The target is a YpoC-like domain-containing protein from Bacillaceae, and the sequence shown may be one domain of it. Structures and outcomes alike are computed here, not measured, and no experimental affinity backs any of them.

Target sequence: MSTEHEAWYDQWKAEKAQLIEYFNTKQYKETKPTMSTYTQLFITKLCELNKHDHSEINIKELDTLEYKPINIAERIQYVQDNLTQYHAFIQLDALYDELIKLYAKASILRGQLD
Starting binder sequence: NFTLDEVKEIIKKVKKALKKYGVDLDNKELAALVFDIAEERTKEKGFDKKEMRKIIKQALKEFSQ

A model of the two together, with the target as the first chain:
């Protein structure tokens, strides 16, 4: 049971099971709403980690963030251009795993100052 | 470079930070994250990557005991 500020990772993990079922049963069109929503959620949480206003950041600006996955702008662009593709789902899942580690890293690097 | 005790403290903090997400990294992933954090903290003081990997490996071994 996560606190309110960890809910985003639990939400992704819950939606991942449904997406896997859609891909396994070739229901590609059904994946688009969830893939779109959780790509935006990822961007929102990445910006929040970096204390950046997520409402106005464009994809290219993601490469300027202090805490970010490698090649983040290219990877997000790929996901957004391929929302119904299995490989985009795999990429988004990898990005969420990377983001959780970045949250841990930032917590420690900033928390040492606490 | 960090001492063995300092590396153990970083490992403990990483595990605590990830526990709230229900995440438990295997030793390979944990070592990589700890190395990344240590490198960031020491960039102004010089950083011996080979020695740091050795210390992290020893610290993780002691946590499993």
């Amino acid at each position: 049971m996560s606190t309110e500020h960890e809910a985003w990772y639990d939400q992704w993990k819950a939606e991942k099971a449904q997406l896997i079922e859609y891909f396994n049963t070739k229901q590609y069109k059904e994946t688009k709403p969830t893939m779109s929503t959780y790509t935006q959620l990822f961007i929102t949480k990445l910006c929040e980690l970096n204390k950046h206003d997520h409402s106005e950041i464009n994809i290219k600006e993601l490469d300027t963030l202090e805490y970010k996955p490698i090649n983040i702008a290219e990877r997000i662009q790929y996901v957004q251009d391929n929302l119904t593709q299995y490989h985009a789902f795999i990429q988004l899942d990898a990005l969420y795993d990377e983001l959780i580690k970045l949250y841990a890293k930032a917590s420690i690097l900033r928390g040492q100052l606490d | 470079n960090f001492t063995l005790d300092e590396v153990k403290e970083i490992i403990k903090k990483v595990k605590k930070a990830l526990k709230k997400y229900g995440v438990d990294l295997d030793n390979k992933e944990l070592a990589a994250l700890v190395f990344d954090i240590a490198e960031e903290r020491t960039k102004e003081k010089g950083f011996d990557k080979k020695e740091m990997r050795k210390i992290i490996k020893q610290a993780l071994k002691e946590f499993s005991q």

What does the replacement Y21L/L33F do to the starting design, the first working design, with Tyr21 on the binder's helix 1 and Leu33 on its helix 2? It is predicted to impair binding severely, so the working design stays as it was. Binder Tyr21 lies against target Glu6, Trp8, Tyr9, Ile100 and Tyr103; Leu21 gains Ala104 but loses Trp8 and Tyr9. Phe33 reaches past target Lys101 to Ala104 and Lys105. Leucine has no aromatic ring to offer Trp8 and Tyr9, which may be part of the cost, though the two replacements are not separated.

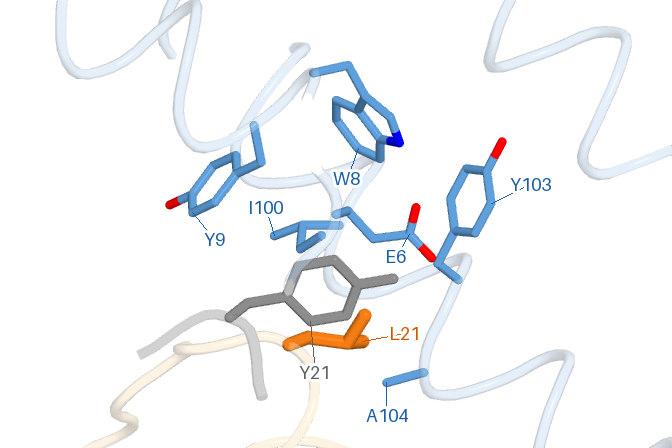
Y21L in close-up, with the old side chain gray, the new one orange, and target Glu6, Trp8, Tyr9, Ile100, Tyr103 and Ala104 blue. Throughout, dashed lines are the polar contacts of just the one model drawn; some don't hold up in repeat predictions, and the text doesn't count them.

What if I37V/E40M alters two helix 2 residues, Ile37 and Glu40? The pair is predicted to bind much worse and is not kept. Val37 still meets target Ile108 but loses Lys105, perhaps because it is the smaller side chain. Met40 holds on to target Leu109, as Glu40 did. Away from the edits, binder Tyr21 loses Trp8 and Val23 loses Tyr9.

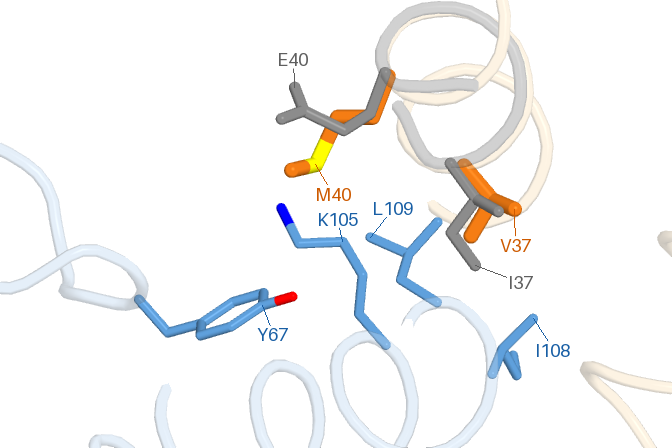
I37V and E40M in close-up, with target Tyr67, Lys105, Ile108 and Leu109.

How does the working design respond to K13R/K20F, both on helix 1? Binding is predicted to be strongly diminished, and the working design is unchanged. Lys13 rests on target Ile108, whereas Arg13 only grazes Ile108 and Leu113. Phe20 gives up target Glu6 for His5. The salt bridge between binder Asp36 and target Lys105 also disappears, and losing that pairing of opposite charges may contribute.

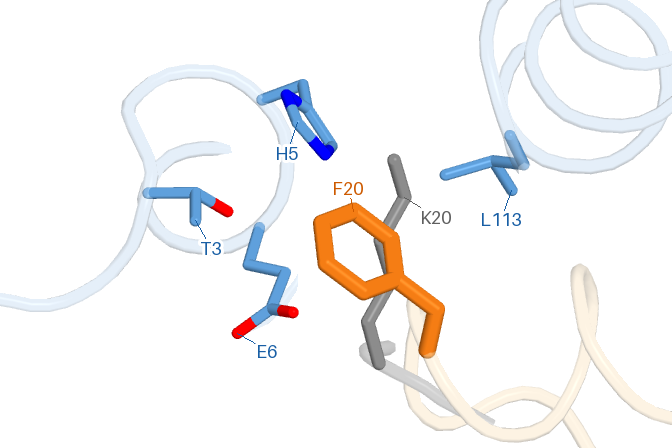
K20F in close-up, with target Thr3, His5, Glu6 and Leu113.

Can helix 1 take larger greasy side chains, as in K13I/A17L? This step is predicted to impair binding by a wide margin, so neither replacement is carried forward. The binder settles in a different pose, where neither Ile13 nor Leu17 keeps a steady target contact. Before, Lys13 met target Ile108 and Ala17 met Ala104. Leucine may simply be too bulky where alanine sat, but the pair cannot be untangled.

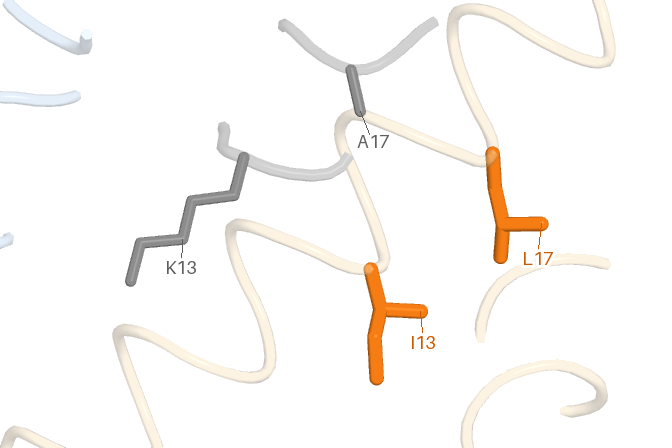
K13I and A17L in close-up, the old binder laid onto the new pose, with no target residue close enough to be drawn.

What follows from K12R/K13Q/Y21F/I37V, with three replacements on helix 1 and the last on helix 2? The set is predicted to bind far worse, and the working design stands. Arg12 touches nothing steadily, just like Lys12. Gln13 moves from target Ile108 to Leu113, and Phe21 loses Trp8 and Tyr9 while gaining Ala104 and Ser107. Val37 again loses Lys105, plausibly for want of size. With four replacements together, none can be singled out.

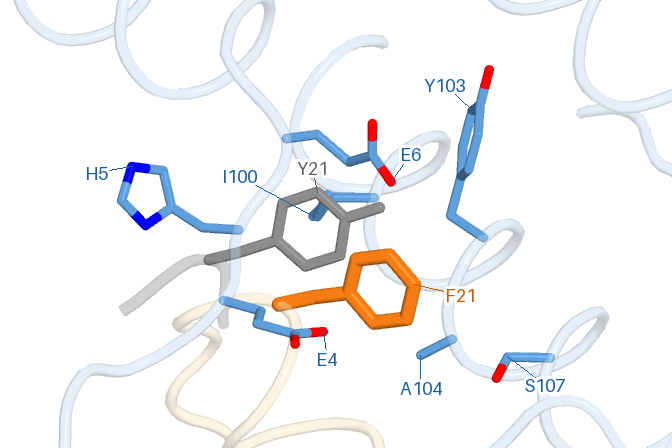
Y21F in close-up, with target Glu4, His5, Glu6, Ile100, Tyr103, Ala104 and Ser107.

And Y21F/L60I, which pairs the helix 1 position with Leu60 on helix 3? This one is predicted to improve binding and becomes the new working design. Phe21 keeps all of tyrosine's target contacts, Trp8 and Tyr9 included, and its backbone adds a hydrogen bond to target Lys13. Binder Leu18 gains Ile100, and the backbones of binder Lys20 and target Glu6 now bond. Ile60, like Leu60, has no steady contact. Phenylalanine keeps the ring without the polar hydroxyl, which may suit these mostly greasy neighbors, though Y21F also appeared in the losing set just before.

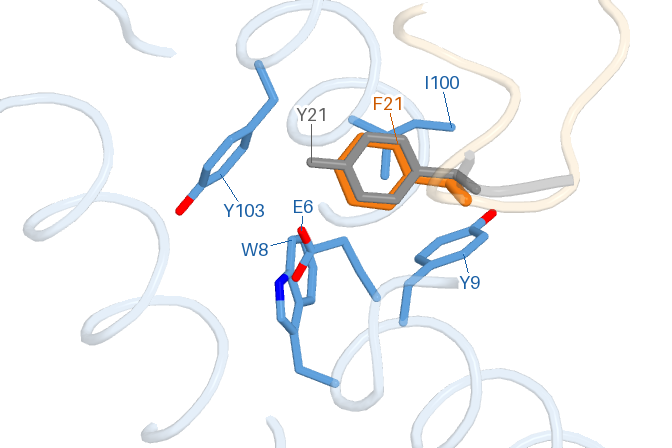
Y21F in close-up, with target Glu6, Trp8, Tyr9, Ile100 and Tyr103.

What becomes of the working design under L18R/F21V/L25N/L33I, which spans helix 1, the loop after it and helix 2? Binding is predicted to be much worse, and all four replacements are dropped. The model no longer places the binder reliably, so the new contacts cannot be read. In the working design, Leu18 meets target Ile100 and Ala104, Phe21 meets the aromatic cluster, and Leu25 and Leu33 meet Lys101. A charged arginine beside Ile100 and Ala104 is one likely problem.

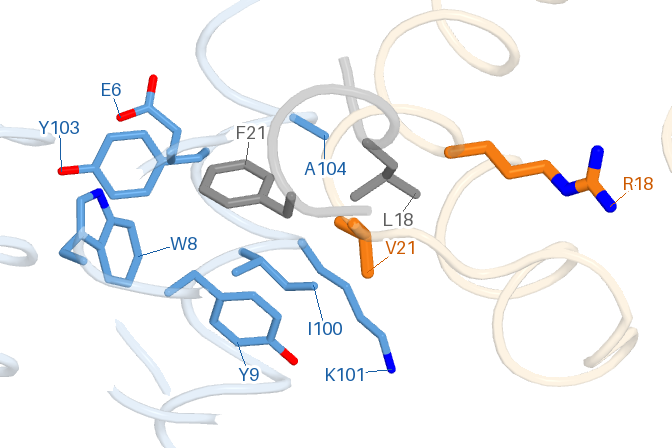
F21V and L18R in close-up, the variant laid onto the earlier design's pose, with target Glu6, Trp8, Tyr9, Ile100, Lys101, Tyr103 and Ala104.

Does F21A/L33M, on helices 1 and 2, serve any better or worse? It is predicted to diminish binding, plainly rather than drastically, and the working design stays. Ala21 keeps target Ile100 and the backbone bond to Lys13 but loses Glu6, Trp8, Tyr9 and Tyr103, probably because it is too small to reach them. Met33 keeps Lys101 and adds Ala104 and Lys105, yet the pair still loses.

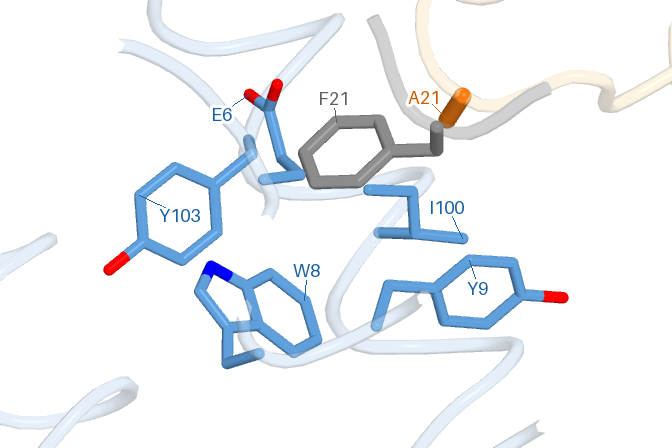
F21A in close-up, with target Glu6, Trp8, Tyr9, Ile100 and Tyr103.

What happens when E29Y/D36R removes two acidic residues from helix 2? The step is predicted to impair binding heavily, so both acids remain in the working design. Glu29 forms a salt bridge with target Lys101, and Asp36 forms one with Lys105; Tyr29 and Arg36 merely brush those lysines. Arginine sets positive charge against positive charge at Lys105, a likely penalty.

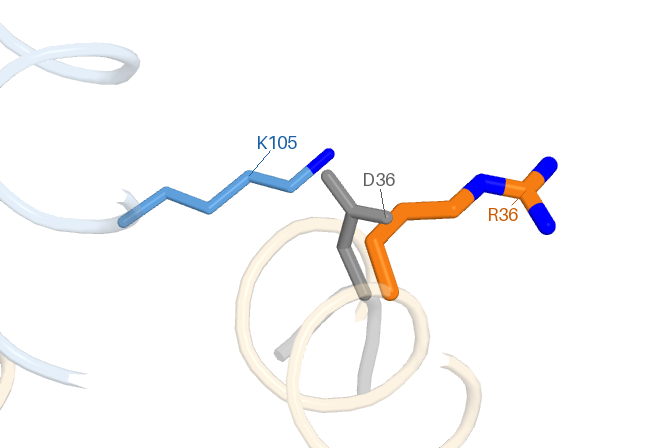
D36R in close-up, with target Lys105.

How does K13Q/A17G/K20P/E40S fare, with three replacements on helix 1 and one on helix 2? The set is predicted to boost binding, and it is carried forward as the new working design. Gln13 keeps target Ile108 and adds Leu113, while Gly17 only skims Ala104 and Leu113. Pro20 still touches Glu6, but the backbone bond there is gone, as is Phe21's to target Lys13. Ser40 stays on Leu109 and gains a hydrogen bond to Lys105, which may help, though no single replacement can claim the gain.

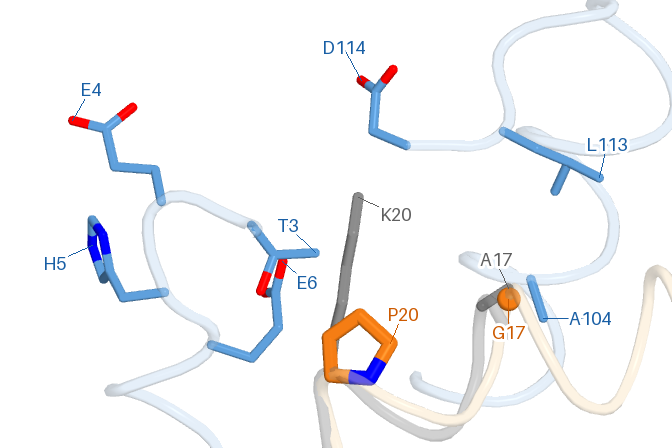
K20P and A17G in close-up, with target Thr3, Glu4, His5, Glu6, Ala104, Leu113 and Asp114.

What does P20M/F21M/V23E/L33F do, with changes at the end of helix 1, in the loop and on helix 2? It is predicted to bind far worse, leaving the working design alone. Met20 swaps its contact with target Glu6 for a backbone bond with His5, and Met21 loses Trp8 and Tyr9. Glu23 keeps Tyr9 and Ile100 and adds a hydrogen bond to Tyr9, but it sits close to target Asp97, where like charges probably repel. Phe33 again gains Ala104 and Lys105.

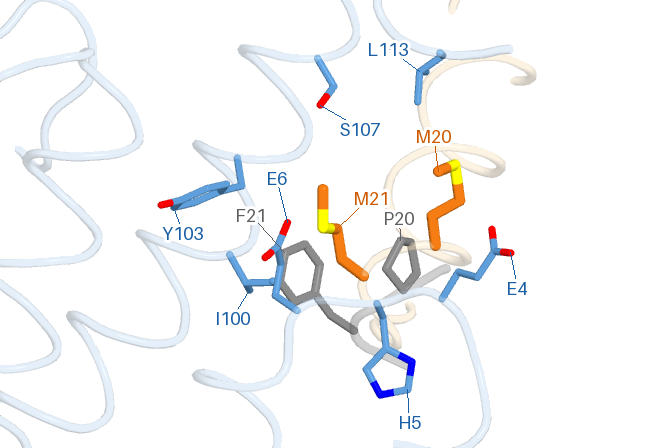
F21M and P20M in close-up, with target Glu4, His5, Glu6, Ile100, Tyr103, Ser107 and Leu113.

Do E9R on helix 1 and K50A on helix 3 matter when made together? Predicted binding stays about the same, and the working design is kept. Neither position has a steady target contact before or after, which probably explains the indifference. The one new contact is a hydrogen bond from the side chain of binder Gln13 to the backbone of target Leu113.

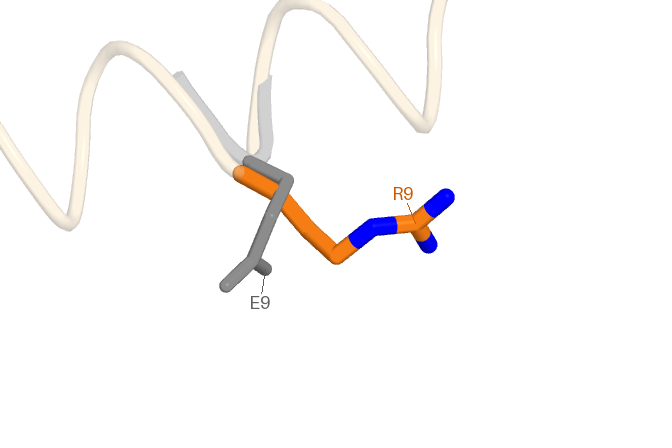
E9R in close-up, with no target residue close enough to be drawn.

What is the effect of K16M/L18I/E29L/R41S, split between helices 1 and 2? Binding is predicted to be greatly diminished, and nothing is carried forward. The binder again has no dependable placement, so only the old contacts are informative: Lys16 on target Leu113, Leu18 on Ile100 and Ala104, Glu29 in its salt bridge with Lys101, and Arg41 on Leu109. Uncharged Leu29 cannot form that salt bridge, a likely part of the loss.

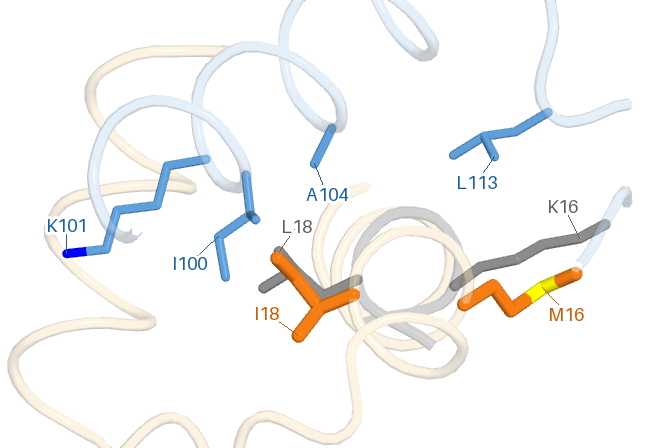
L18I and K16M in close-up, with target Ile100, Lys101, Ala104 and Leu113.

What about Q13E/V23L/I37Y/R41G, which touches helix 1, the loop and helix 2? The set is predicted to bind much worse, so the working design holds. The pose shifts. Glu13 loses target Ile108 and Leu113, and Leu23 trades Tyr9 for Lys101. Tyr37 leaves Lys105 for Leu109 and Gln112, while Gly41 just grazes Gln112. Glycine has no side chain with which to hold Leu109, which may weaken that end.

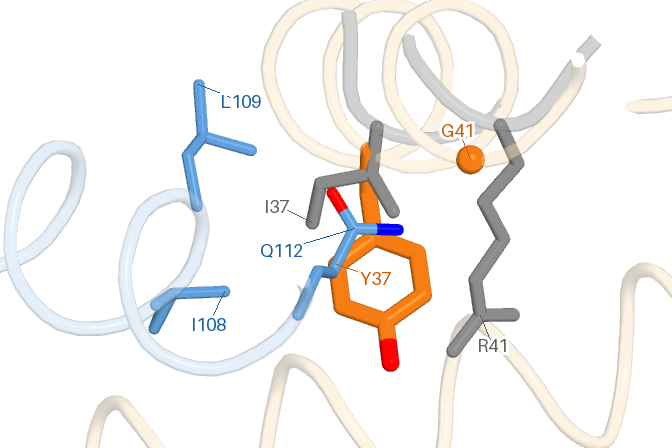
I37Y and R41G in close-up, the old binder laid onto the new pose, with target Ile108, Leu109 and Gln112.

Would L25M/L33F/I37F/R41K, in the loop and along helix 2, change the picture? It is predicted to impair binding badly, and the working design remains. Met25 makes firmer contact with target Lys101 and adds Lys105, but the pose shifts again. Phe33 leaves Lys101 for Lys105, Ile108 and Leu109; Phe37 keeps neither Lys105 nor Ile108 and meets Leu109; Lys41 has only a loose hold. The bulk of two new rings may push the binder out of place.

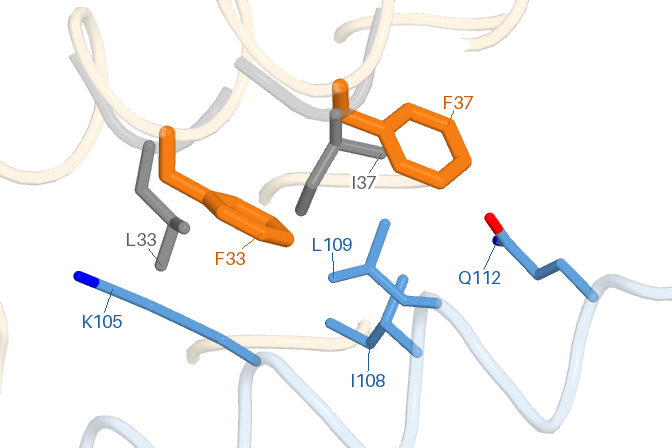
I37F and L33F in close-up, the old binder laid onto the new pose, with target Lys105, Ile108, Leu109 and Gln112.

What does E9R/K19A do on helix 1? Predicted binding is essentially unchanged, so the working design is kept. Neither residue has a steady target contact, before or after, which fits the flat result.

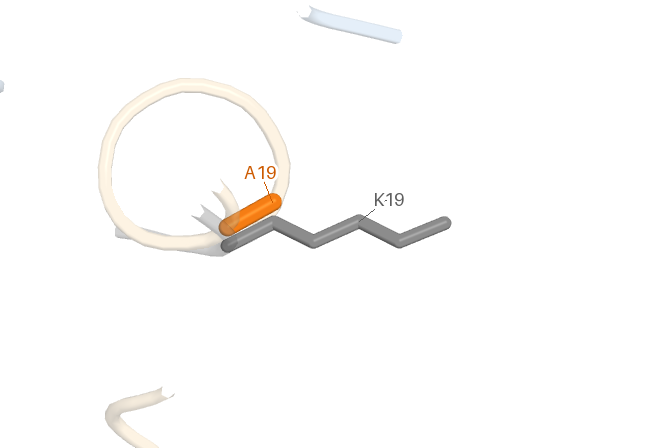
K19A in close-up, with no target residue close enough to be drawn.

Which design is best overall? It is the starting design with Y21F/L60I and then K13Q/A17G/K20P/E40S, predicted to bind better than the start.

Final binder sequence: NFTLDEVKEIIKQVKKGLKPFGVDLDNKELAALVFDIAESRTKEKGFDKKEMRKIIKQAIKEFSQ

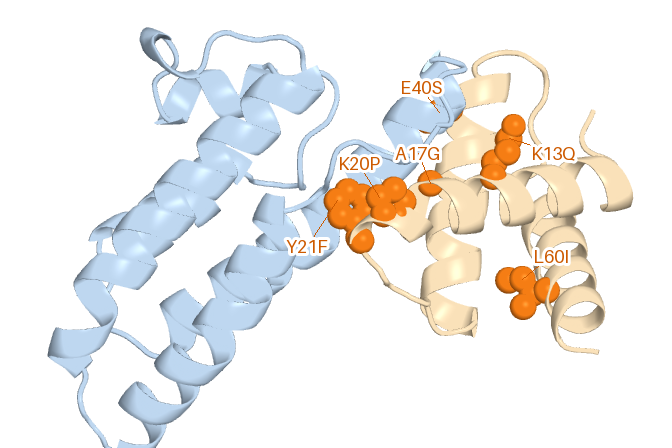
The whole final complex, target pale blue and binder pale orange, with the side chains that differ from the start as orange spheres.

What, then, does this target want from a binder? The predictions favor an aromatic residue at position 21, ideally phenylalanine, against target Trp8, Tyr9 and Tyr103; every set with leucine, valine, alanine or methionine there loses. They favor acids at 29 and 36 to pair with target Lys101 and Lys105. Leucine at 18 and 33, valine at 23 and isoleucine at 37 are best left alone, since all sets changing them lose, even where a larger side chain gains contacts. Arginine at 41 also looks worth keeping. Small residues suit 17, and glutamine at 13, proline at 20 and serine at 40 belong to the favored set, though their separate shares are unknown and glutamine also appears in a losing one. Avoid extra bulk at 17, 33 and 37, and positive charge facing the target's lysines. Positions 9, 19 and 50, away from the interface, appear tolerant. Because most replacements came in groups, these are leanings, not proofs.